The target was an ankyrin from Bacteroidota.

Target sequence: MNRKKFIYGSLIGLSAGIALPTYFISTSKNEQFDSASGKPDQLDIKLIKDFIIAGHSKLELVKEMLNEHPNLIYTSYDWGNGDYEQAIEGAAHLGNKEIVTYFISKGARPNLFTLAMLGQTNLVKATIETYPELLFAKGAHGLSLLHHAQVGESKELEDYLIQKGLTKRVIKIR

Starting binder sequence: SDAEVYRRFYDVKIAQMRRGEPDDEELVELVEELKDEMSPRQLAAAREMAEKVKEMGDEDDFPIGYFGLLSDLEVVFSE

This is the structural model for those sequences.
């Protein structure tokens, strides 16, 4: 029996454990504290982190969070050590096409890795043939274009990337 | 082949992440299932990976640690 839900429960269970934000205490997002400066406040960094985590696998939580804070759709999170994750990229690197498609419908801006997961072979090829240094680009968590092609089940793109010399799924982040 | 053996570990981890069903014993069992298909160095690396996975906490940033361990294992299988 696996009593250690925390490893993979950490990916989804941290989203569920972090899903304490599903009841988000109303903390005065209604501008009670600080709209006097004449410019909009930045989104709270913890709220952004919670959204990035939810975006990996929790579609209903994503919908709730976007209803409260529509601009979360544009966010990215810096995990440190050069690991930078766009919200849509979280769903992308797990191959969750339903959540990725939902994000796009709300105006998210897919990056190259998301396009690779979606099997957009012509867009990815054109990008790499224009900027060859991007073949070995590191997505979130060091996940390569090859990883994204594989979890998206795009044989055509996978074969192209391997033929170009990309054989690693994870490129270690410094 | 070495690439096919590594791919087994990679695929198990990805499937677990997709399901949201962590299973430390699945990795340990896979290491033992494949032990005769690995060099001593590869087997030691695979066992070390399985132990480190057990030691990871239930923190939001542990996906980074998981993929780091897979990368380290991939290096050994690519030698």
């Amino acid at each position: 029996m696996n009593r250690k839900k925390f490893i993979y429960g950490s990916l989804i269970g941290l989203s569920a454990g972090i899903a304490l934000p599903t009841y988000f205490i109303s903390t005065s997002k209604n501008e009670q504290f600080d709209s006097a400066s004449g410019k909009p406040d930045q989104l709270d960094i913890k709220l952004i982190k919670d959204f990035i985590i939810a975006g990996h696998s929790k579609l209903e939580l994503v919908k709730e969070m976007l209803n409260e804070h529509p601009n979360l759709i544009y966010t990215s999170y810096d995990w440190g050590n050069g690991d930078y994750e766009q919200a849509i990229e979280g769903a992308a690197h797990l191959g969750n096409k339903e959540i990725v498609t939902y994000f796009i419908s709300k105006g998210a801006r897919p990056n190259l890795f998301t396009l690779a997961m979606l099997g957009q072979t012509n867009l990815v090829k054109a990008t790499i043939e224009t900027y060859p240094e991007l073949l070995f680009a590191k997505g979130a968590h060091g996940l390569s274009l090859l990883h994204h092609a594989q979890v998206g089940e795009s044989k055509e793109l996978e074969d192209y990337l391997i033929q170009k010399g990309l054989t690693k799924r994870v490129i270690k982040i410094r | 082949s070495d690439a096919e053996v590594y791919r087994r570990f990679y695929d198990v981890k990805i499937a677990q992440m997709r399901r949201g069903e962590p299973d430390d014993e699945e990795l340990v069992e896979l290491v033992e299932e494949l032990k005769d298909e690995m060099s001593p160095r590869q087997l030691a690396a695979a066992r070390e990976m399985a132990e480190k996975v057990k030691e990871m906490g239930d923190e939001d940033d542990f996906p980074i640690g998981y993929f780091g361990l897979l990368s380290d294992l991939e290096v050994v299988f690519s030698e």

Every structure and binding outcome described here came from computation, and none was measured.

The first mutant combined R18N and Y66F. The binder's Arg18 had hydrogen-bonded to the target backbone at Leu94 and Val151, while Tyr66 had no stable contact. With these replacements, the binder was predicted to bind less tightly than the starting design, which was kept. No reliable binding geometry emerged, so the loss could not be traced to either replacement.

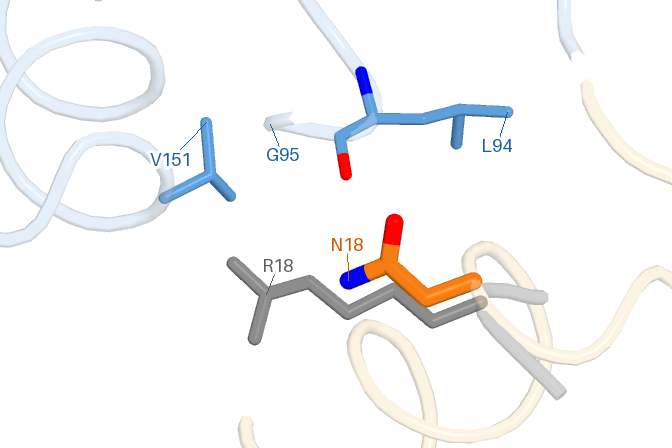
R18N, with the mutant laid onto the earlier design's pose, showing the old side chain in gray, the new one in orange and the target's Leu94, Gly95 and Val151 in blue. In every panel, a dashed line is a polar contact in that particular model; the text goes by what most predictions agree on, which may be fewer bonds.

P22N and D23Q altered a binder loop where neither residue had steadily touched the target. Once they were in the sequence, predicted affinity was about the same, and they were not retained. The binder shifted: Asn22 formed a backbone hydrogen bond with the target's Lys4, and Gln23 grazed its Arg3. Contacts with the target's Trp79 and Lys168 were lost, perhaps cancelling any gain.

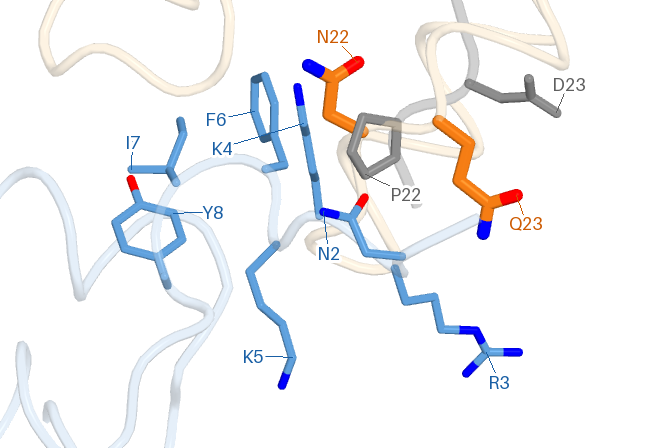
P22N and D23Q with the target's Asn2 through Tyr8.

Q16H was paired with I64L. Gln16, in the binder's first helix, had no regular partner, whereas Ile64, in the fourth, lay against the target's Trp79, Asp83 and His141. The model estimated that the pair diminished binding, and it was dropped. The complex was too uncertain to show which replacement was responsible.

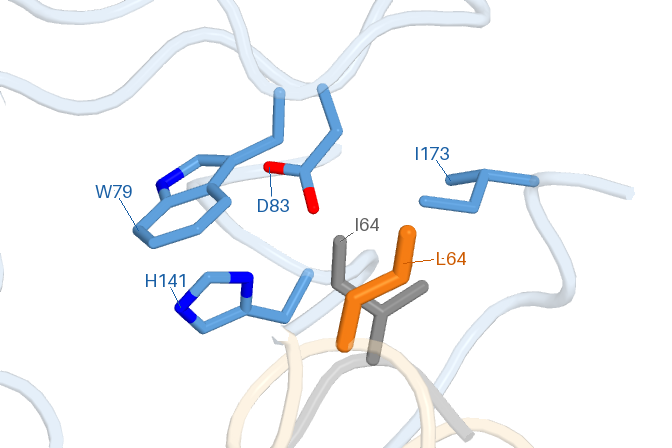
I64L with the target's Trp79, Asp83, His141 and Ile173.

K13M and V31I changed residues in the binder's first and second helices, neither in lasting contact with the target. This mutant was predicted to perform like the starting design, which remained in place. The new side chains also stayed clear of the target. A shift brought the binder's Arg7 to the target's Glu158 and Phe67 to its His93, but cost contacts with its Trp79 and Asp83, apparently an even trade.

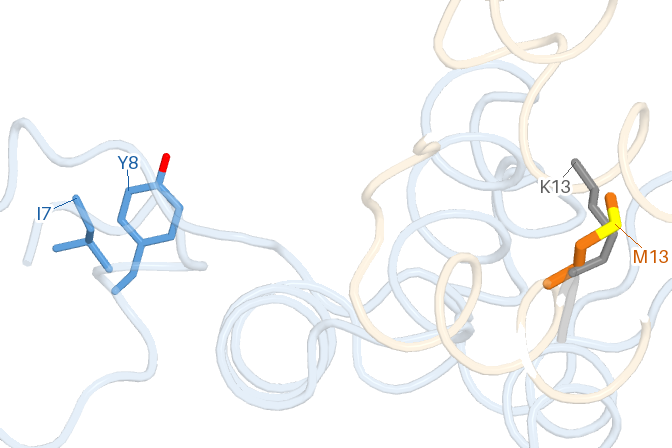
K13M with the target's Ile7 and Tyr8.

Q16S and D23S shortened two binder side chains that had not engaged the target. With both, the binder was expected to bind about as tightly, and neither was kept. The serines found no partners, which probably explained the lack of effect, although the binder moved enough for Ile64 to reach the target's Ile173 and for Arg18 to lose its bond to the target's Val151.

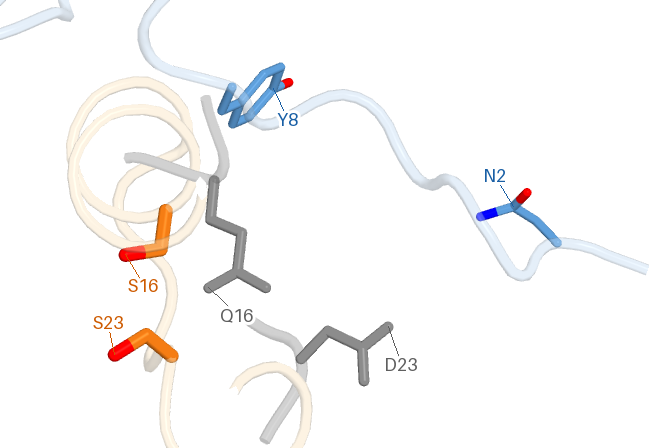
Q16S and D23S with the target's Asn2 and Tyr8.

Y10F and S71K came next. The binder's Tyr10 had hydrogen-bonded to the target's His147 and rested on both His147 and Arg169, while Ser71 touched the target's Val170. Once the replacements were made, computed affinity was essentially unchanged, and the starting design stood. Phe10, lacking the hydroxyl, lost the hydrogen bond but extended its packing to the target's Leu143 and Val170. Lys71 still touched Val170, and other contacts were exchanged as the binder shifted. The ring at position 10 thus seemed to matter more than its hydroxyl.

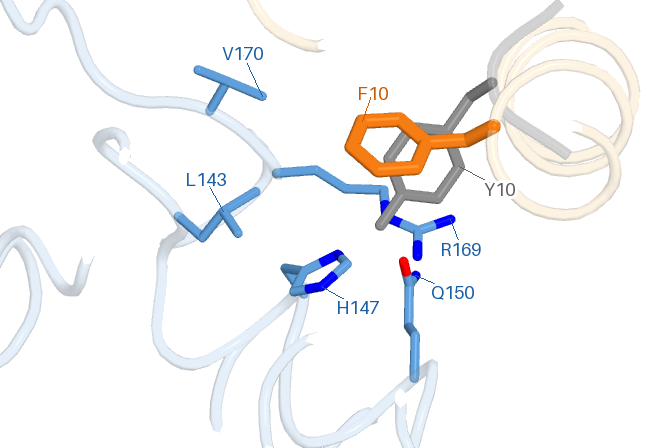
Y10F with the target's Leu143, His147, Gln150, Arg169 and Val170.

Y6L and S78D lay near opposite ends of the binder chain. Tyr6 had only brushed the target's Arg169, and Ser78 had no consistent contact. The model estimated that the replacements boosted binding, and this mutant became the best design so far. Leu6 stayed off the target, but Asp78 formed a salt bridge with its Lys168. The binder also resettled, pairing Arg7 with the target's Glu158 and laying Ile14 on its Leu94, while losing hydrogen bonds to its His147 and Val151 and a contact with its Asp83. An acid facing a lysine was a plausible source of the gain, though its effect was not isolated.

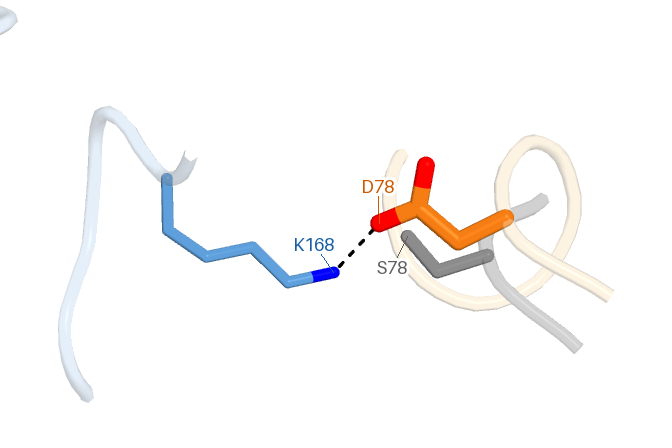
S78D with the target's Lys168.

K13M and I64L were then combined on this new background, where the binder's Lys13 had no steady partner and Ile64 touched the target's Trp79 and His141. The mutant was predicted to outperform the best design so far, and both replacements were carried forward. Met13 made no stable contact, and Leu64 kept only His141. Elsewhere, Tyr10 packed against the target's His147, Phe67 reached its Leu94, and Glu74 bonded to its Val170 backbone, while Pro63 and Ser71 lost touch with its His141 and Lys172, respectively. Neither replacement had brought a gain in its earlier pairing, so the benefit may have been an indirect one that depended on the surrounding sequence.

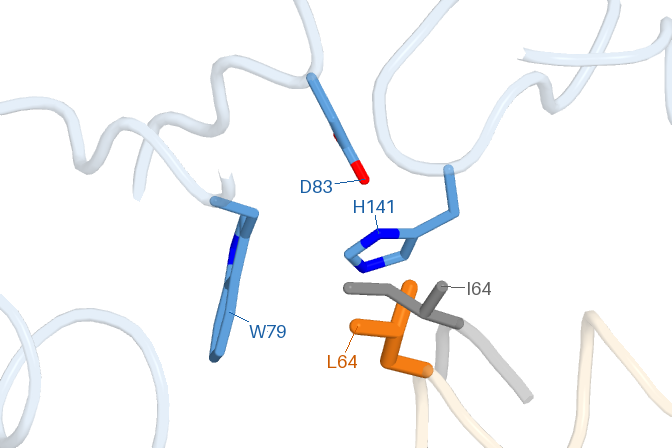
I64L with the target's Trp79, Asp83 and His141.

D61P and P63E altered the start of the binder's fourth helix and the loop before it. Asp61 had skimmed the target's Trp79, and Pro63 had rested on its His56. With this pair, the binder was predicted to bind about as tightly, and the pair was set aside. Pro61 settled against the target's Ile53 and Trp79, and Leu64 also reached Trp79, but Glu63 hardly met His56. Nonpolar contact gained at one position may have balanced that lost at the other.

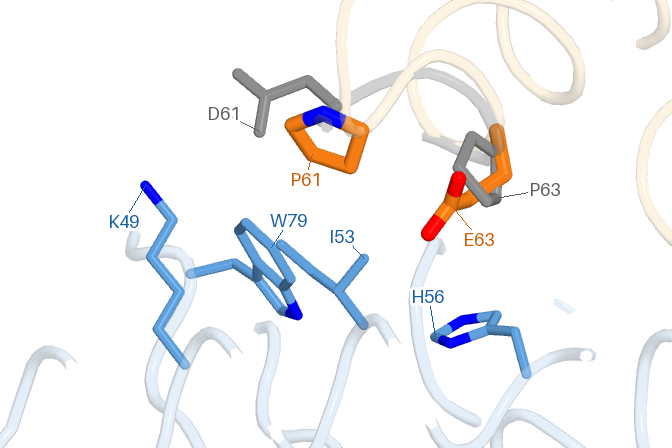
D61P and P63E with the target's Lys49, Ile53, His56 and Trp79.

M17F accompanied D61A. The binder's Met17, in the first helix, had leaned on the target's Leu94, and Asp61 had lightly touched its Trp79. Once both were introduced, predicted affinity was much lower, and they were discarded. Phe17 touched the target's His56 as well as Leu94, and Ala61 had no steady contact. These changes did not explain so large a loss, though a rigid ring may have fitted less well than flexible methionine.

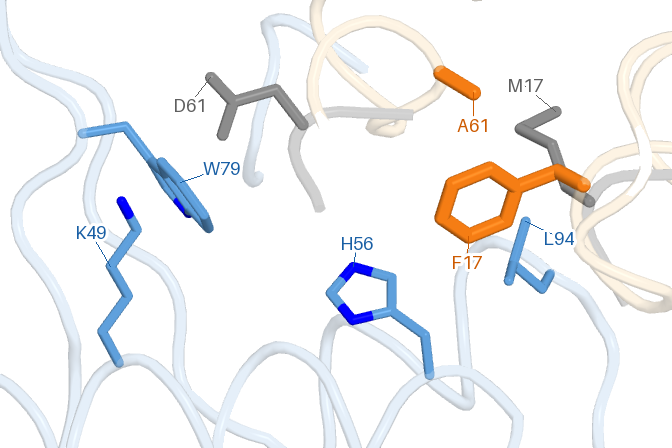
M17F and D61A with the target's Lys49, His56, Trp79 and Leu94.

D61N and D78E were conservative replacements, the first at the binder's faint contact with the target's Trp79, the second at its salt bridge with Lys168. The model estimated that they left binding much as it was, and neither was adopted. Asn61 had no regular partner, and Tyr10 lost its packing on the target's His147. Glu78 kept the salt bridge and also lay along Lys168, suggesting that either acid could serve there.

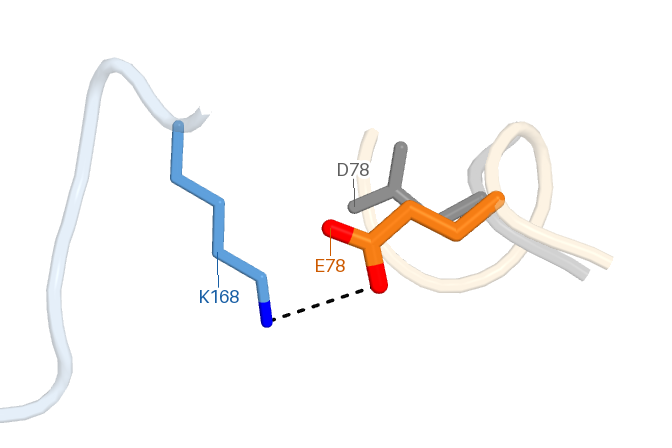
D78E with the target's Lys168.

R18N was tried with L64D. The binder's Arg18 had been lying against the target's Leu94, and Leu64 against its His141. This mutant was expected to perform like the best design so far, which was retained. Asn18 kept the packing and hydrogen-bonded to the target's Leu94 backbone and Asn96, while Asp64 only grazed its Trp79 and His141. The new bonds may have offset the lost packing. Unlike the first mutant, this one showed that the model could accommodate asparagine at position 18.

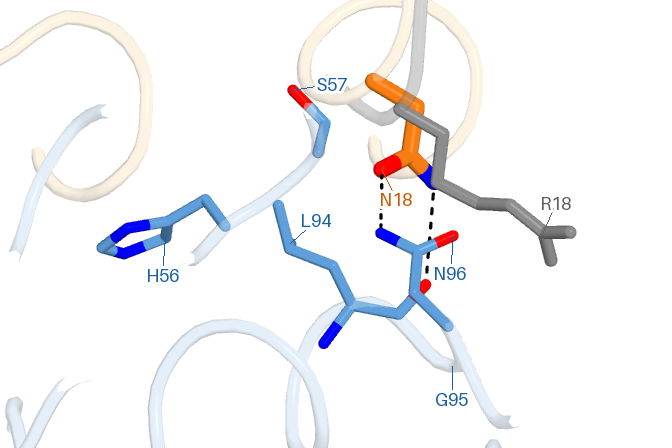
R18N with the target's His56, Ser57, Leu94, Gly95 and Asn96.

F67Y and E74Y placed tyrosines in the binder's fourth helix. Phe67 had nestled among the target's His93, Leu94, His141, Leu143 and His147. Glu74 had touched the target's Lys168 and hydrogen-bonded to its backbone at Arg169 and Val170. With the tyrosines, the binder was predicted to bind far less tightly, and they were rejected. Tyr67 preserved the ring's contacts and added hydrogen bonds to His93, but Tyr74 retained only the Lys168 contact. The binder's Tyr10 and Ser71 also lost packing. Removing a carboxylate suited to the backbone NH groups of this basic loop was a likely cause, although burying a hydroxyl at position 67 could also have been costly.

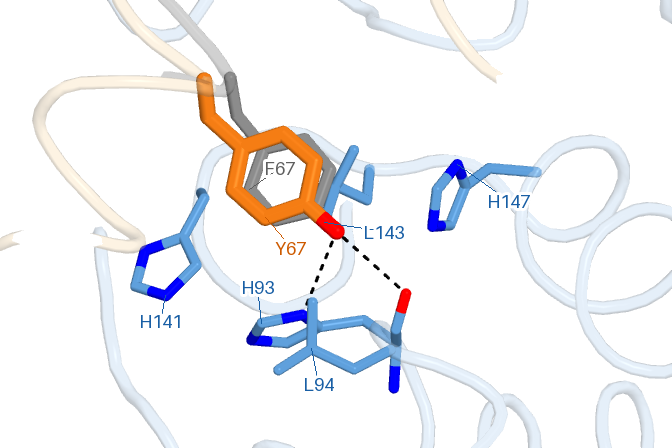
F67Y with the target's His93, Leu94, His141, Leu143 and His147.

D2N and P63Y replaced the binder's Asp2, which had no stable contact, and Pro63, which sat on the target's His56. Once they were in the sequence, predicted affinity was higher, and the mutant became the best design so far. Asn2 remained uninvolved, while Tyr63 spanned the target's His56, Trp79 and His141, and Leu64 regained Trp79. The broad tyrosine ring probably covered this aromatic patch better than proline could, though it was not tested alone.

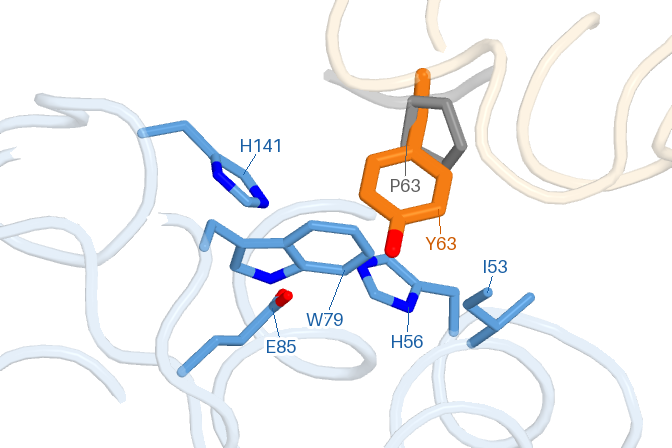
P63Y with the target's Ile53, His56, Trp79, Glu85 and His141.

R7Q was combined with Y63E. The binder's Arg7 had lain on the target's Gln150 and formed a salt bridge with its Glu158, despite the like charge of its nearby Arg169. Tyr63 had covered the aromatic patch. The model estimated that the pair greatly diminished binding, and it was not kept. Gln7 had no steady partner. Glu63 touched and hydrogen-bonded to the target's His56 but reached neither Trp79 nor His141. The lost salt bridge and the lost ring could both have contributed.

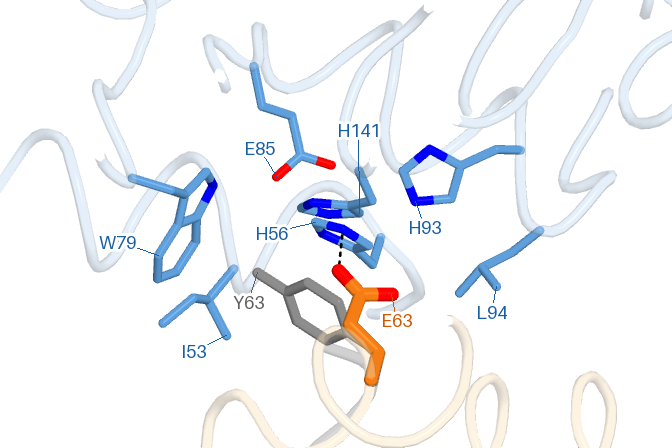
Y63E with the target's Ile53, His56, Trp79, Glu85, His93, Leu94 and His141.

F67Q and S71F changed the binder's Phe67, in its pocket of target histidines and leucines, and Ser71, beside the target's Val170. The mutant was predicted to fall far short of the best design so far and was discarded. Gln67 touched only the target's His141 and Leu143. Phe71 lay against its Val170 and Lys172, but the binder shifted and Asp72 lost its salt bridge to Lys172. An underfilled pocket was a likely cause, possibly compounded by bulk at position 71.

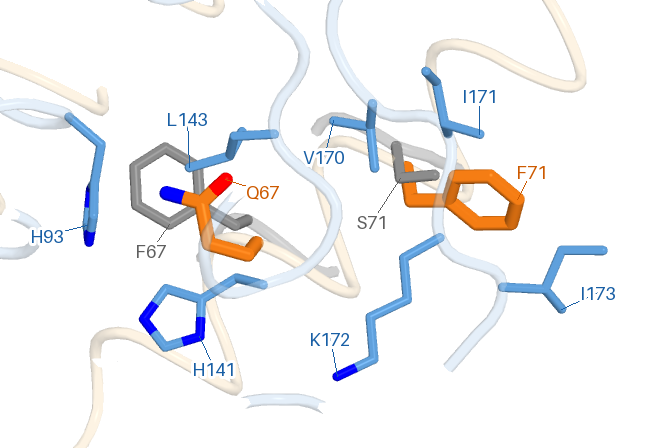
F67Q and S71F with the target's His93, His141, Leu143 and Val170 through Ile173.

R18F was paired with F67Q. The binder's Arg18 had touched the target's Leu94 and bonded to its backbone, and Phe67 had occupied the neighboring pocket. With these replacements, the binder was expected to bind far less tightly, and both were dropped. No dependable arrangement of the complex was found. Phenylalanine could not supply a side-chain hydrogen bond, and glutamine lacked the ring, but their separate effects remained unknown.

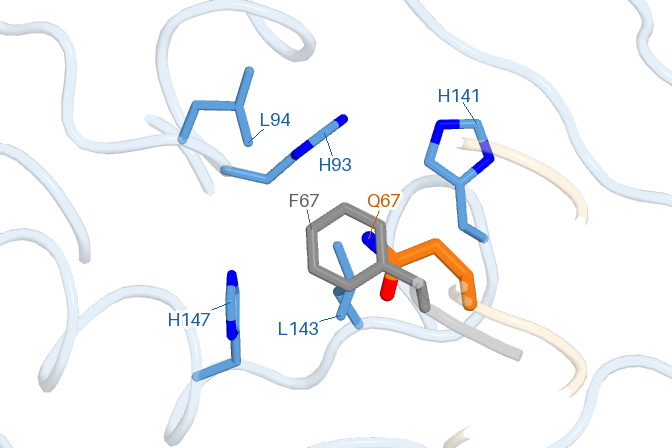
F67Q with the target's His93, Leu94, His141, Leu143 and His147.

Y63Q and F67L replaced the binder rings that had covered the target's aromatic patch and filled its pocket. Once both were made, computed affinity was much lower, and the best design so far stood. Gln63 merely brushed the target's His56 and Leu94, and Leu67 reached only its His141 and Leu143. Arg18 moved its packing from the target's Leu94 to Asn96, and Asp61 left its Trp79. Leucine, though nonpolar, covered no more of the pocket than glutamine had, suggesting that size and flatness mattered alongside hydrophobicity.

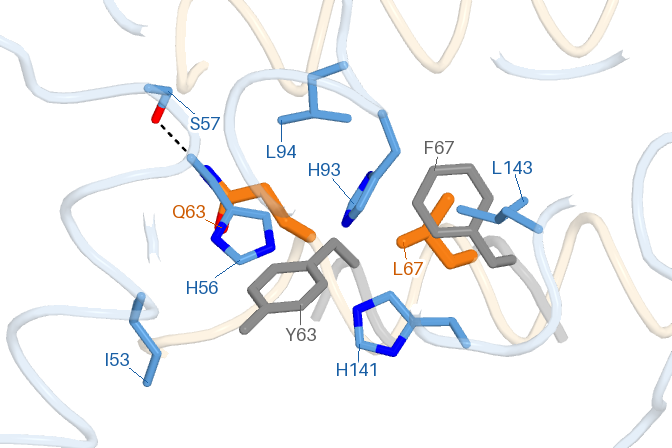
F67L and Y63Q with the target's Ile53, His56, Ser57, His93, Leu94, His141 and Leu143.

The best design overall carried D2N, Y6L, K13M, P63Y, I64L and S78D. It was predicted to bind far better than the starting design, with a confidently modelled interface.

Final binder sequence: SNAEVLRRFYDVMIAQMRRGEPDDEELVELVEELKDEMSPRQLAAAREMAEKVKEMGDEDDFYLGYFGLLSDLEVVFDE

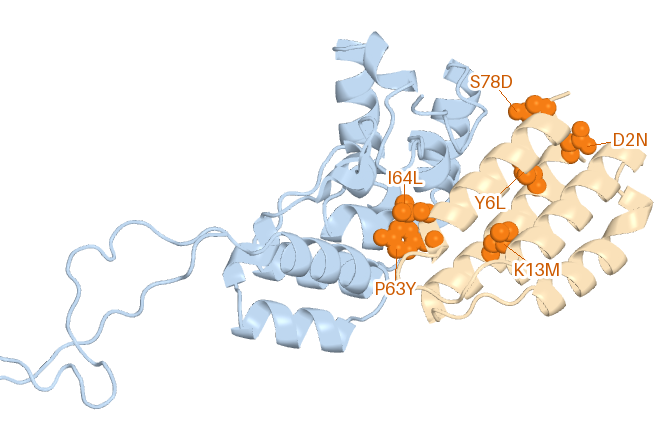
The final complex, with the target in pale blue, the binder in pale orange and the side chains that differ from the start as orange spheres.

Because replacements always came in pairs, the preferences at single positions remained inferences. The predictions favored two aromatic rings on the binder's fourth helix: phenylalanine at 67, among the target's His93, Leu94, His141, Leu143 and His147, and tyrosine at 63, across its His56, Trp79 and His141, with Leu64 alongside. Farther along, they favored acids facing the target's basic loop, with Asp72 at Lys172, Glu74 at the backbone of Arg169 and Val170, and either aspartate or glutamate at 78 for Lys168.

On the binder's first helix, the predictions favored arginine at 7 for the target's Glu158 and a ring at 10 against its His147 and Arg169. Nonpolar Ile14 and Met17 and a hydrogen-bond donor at 18 gathered around the target's Leu94. The combinations to avoid, all with large predicted losses, were those that replaced Phe67, removed Tyr63, Arg7 or Glu74, or put phenylalanine at 17, 18 or 71.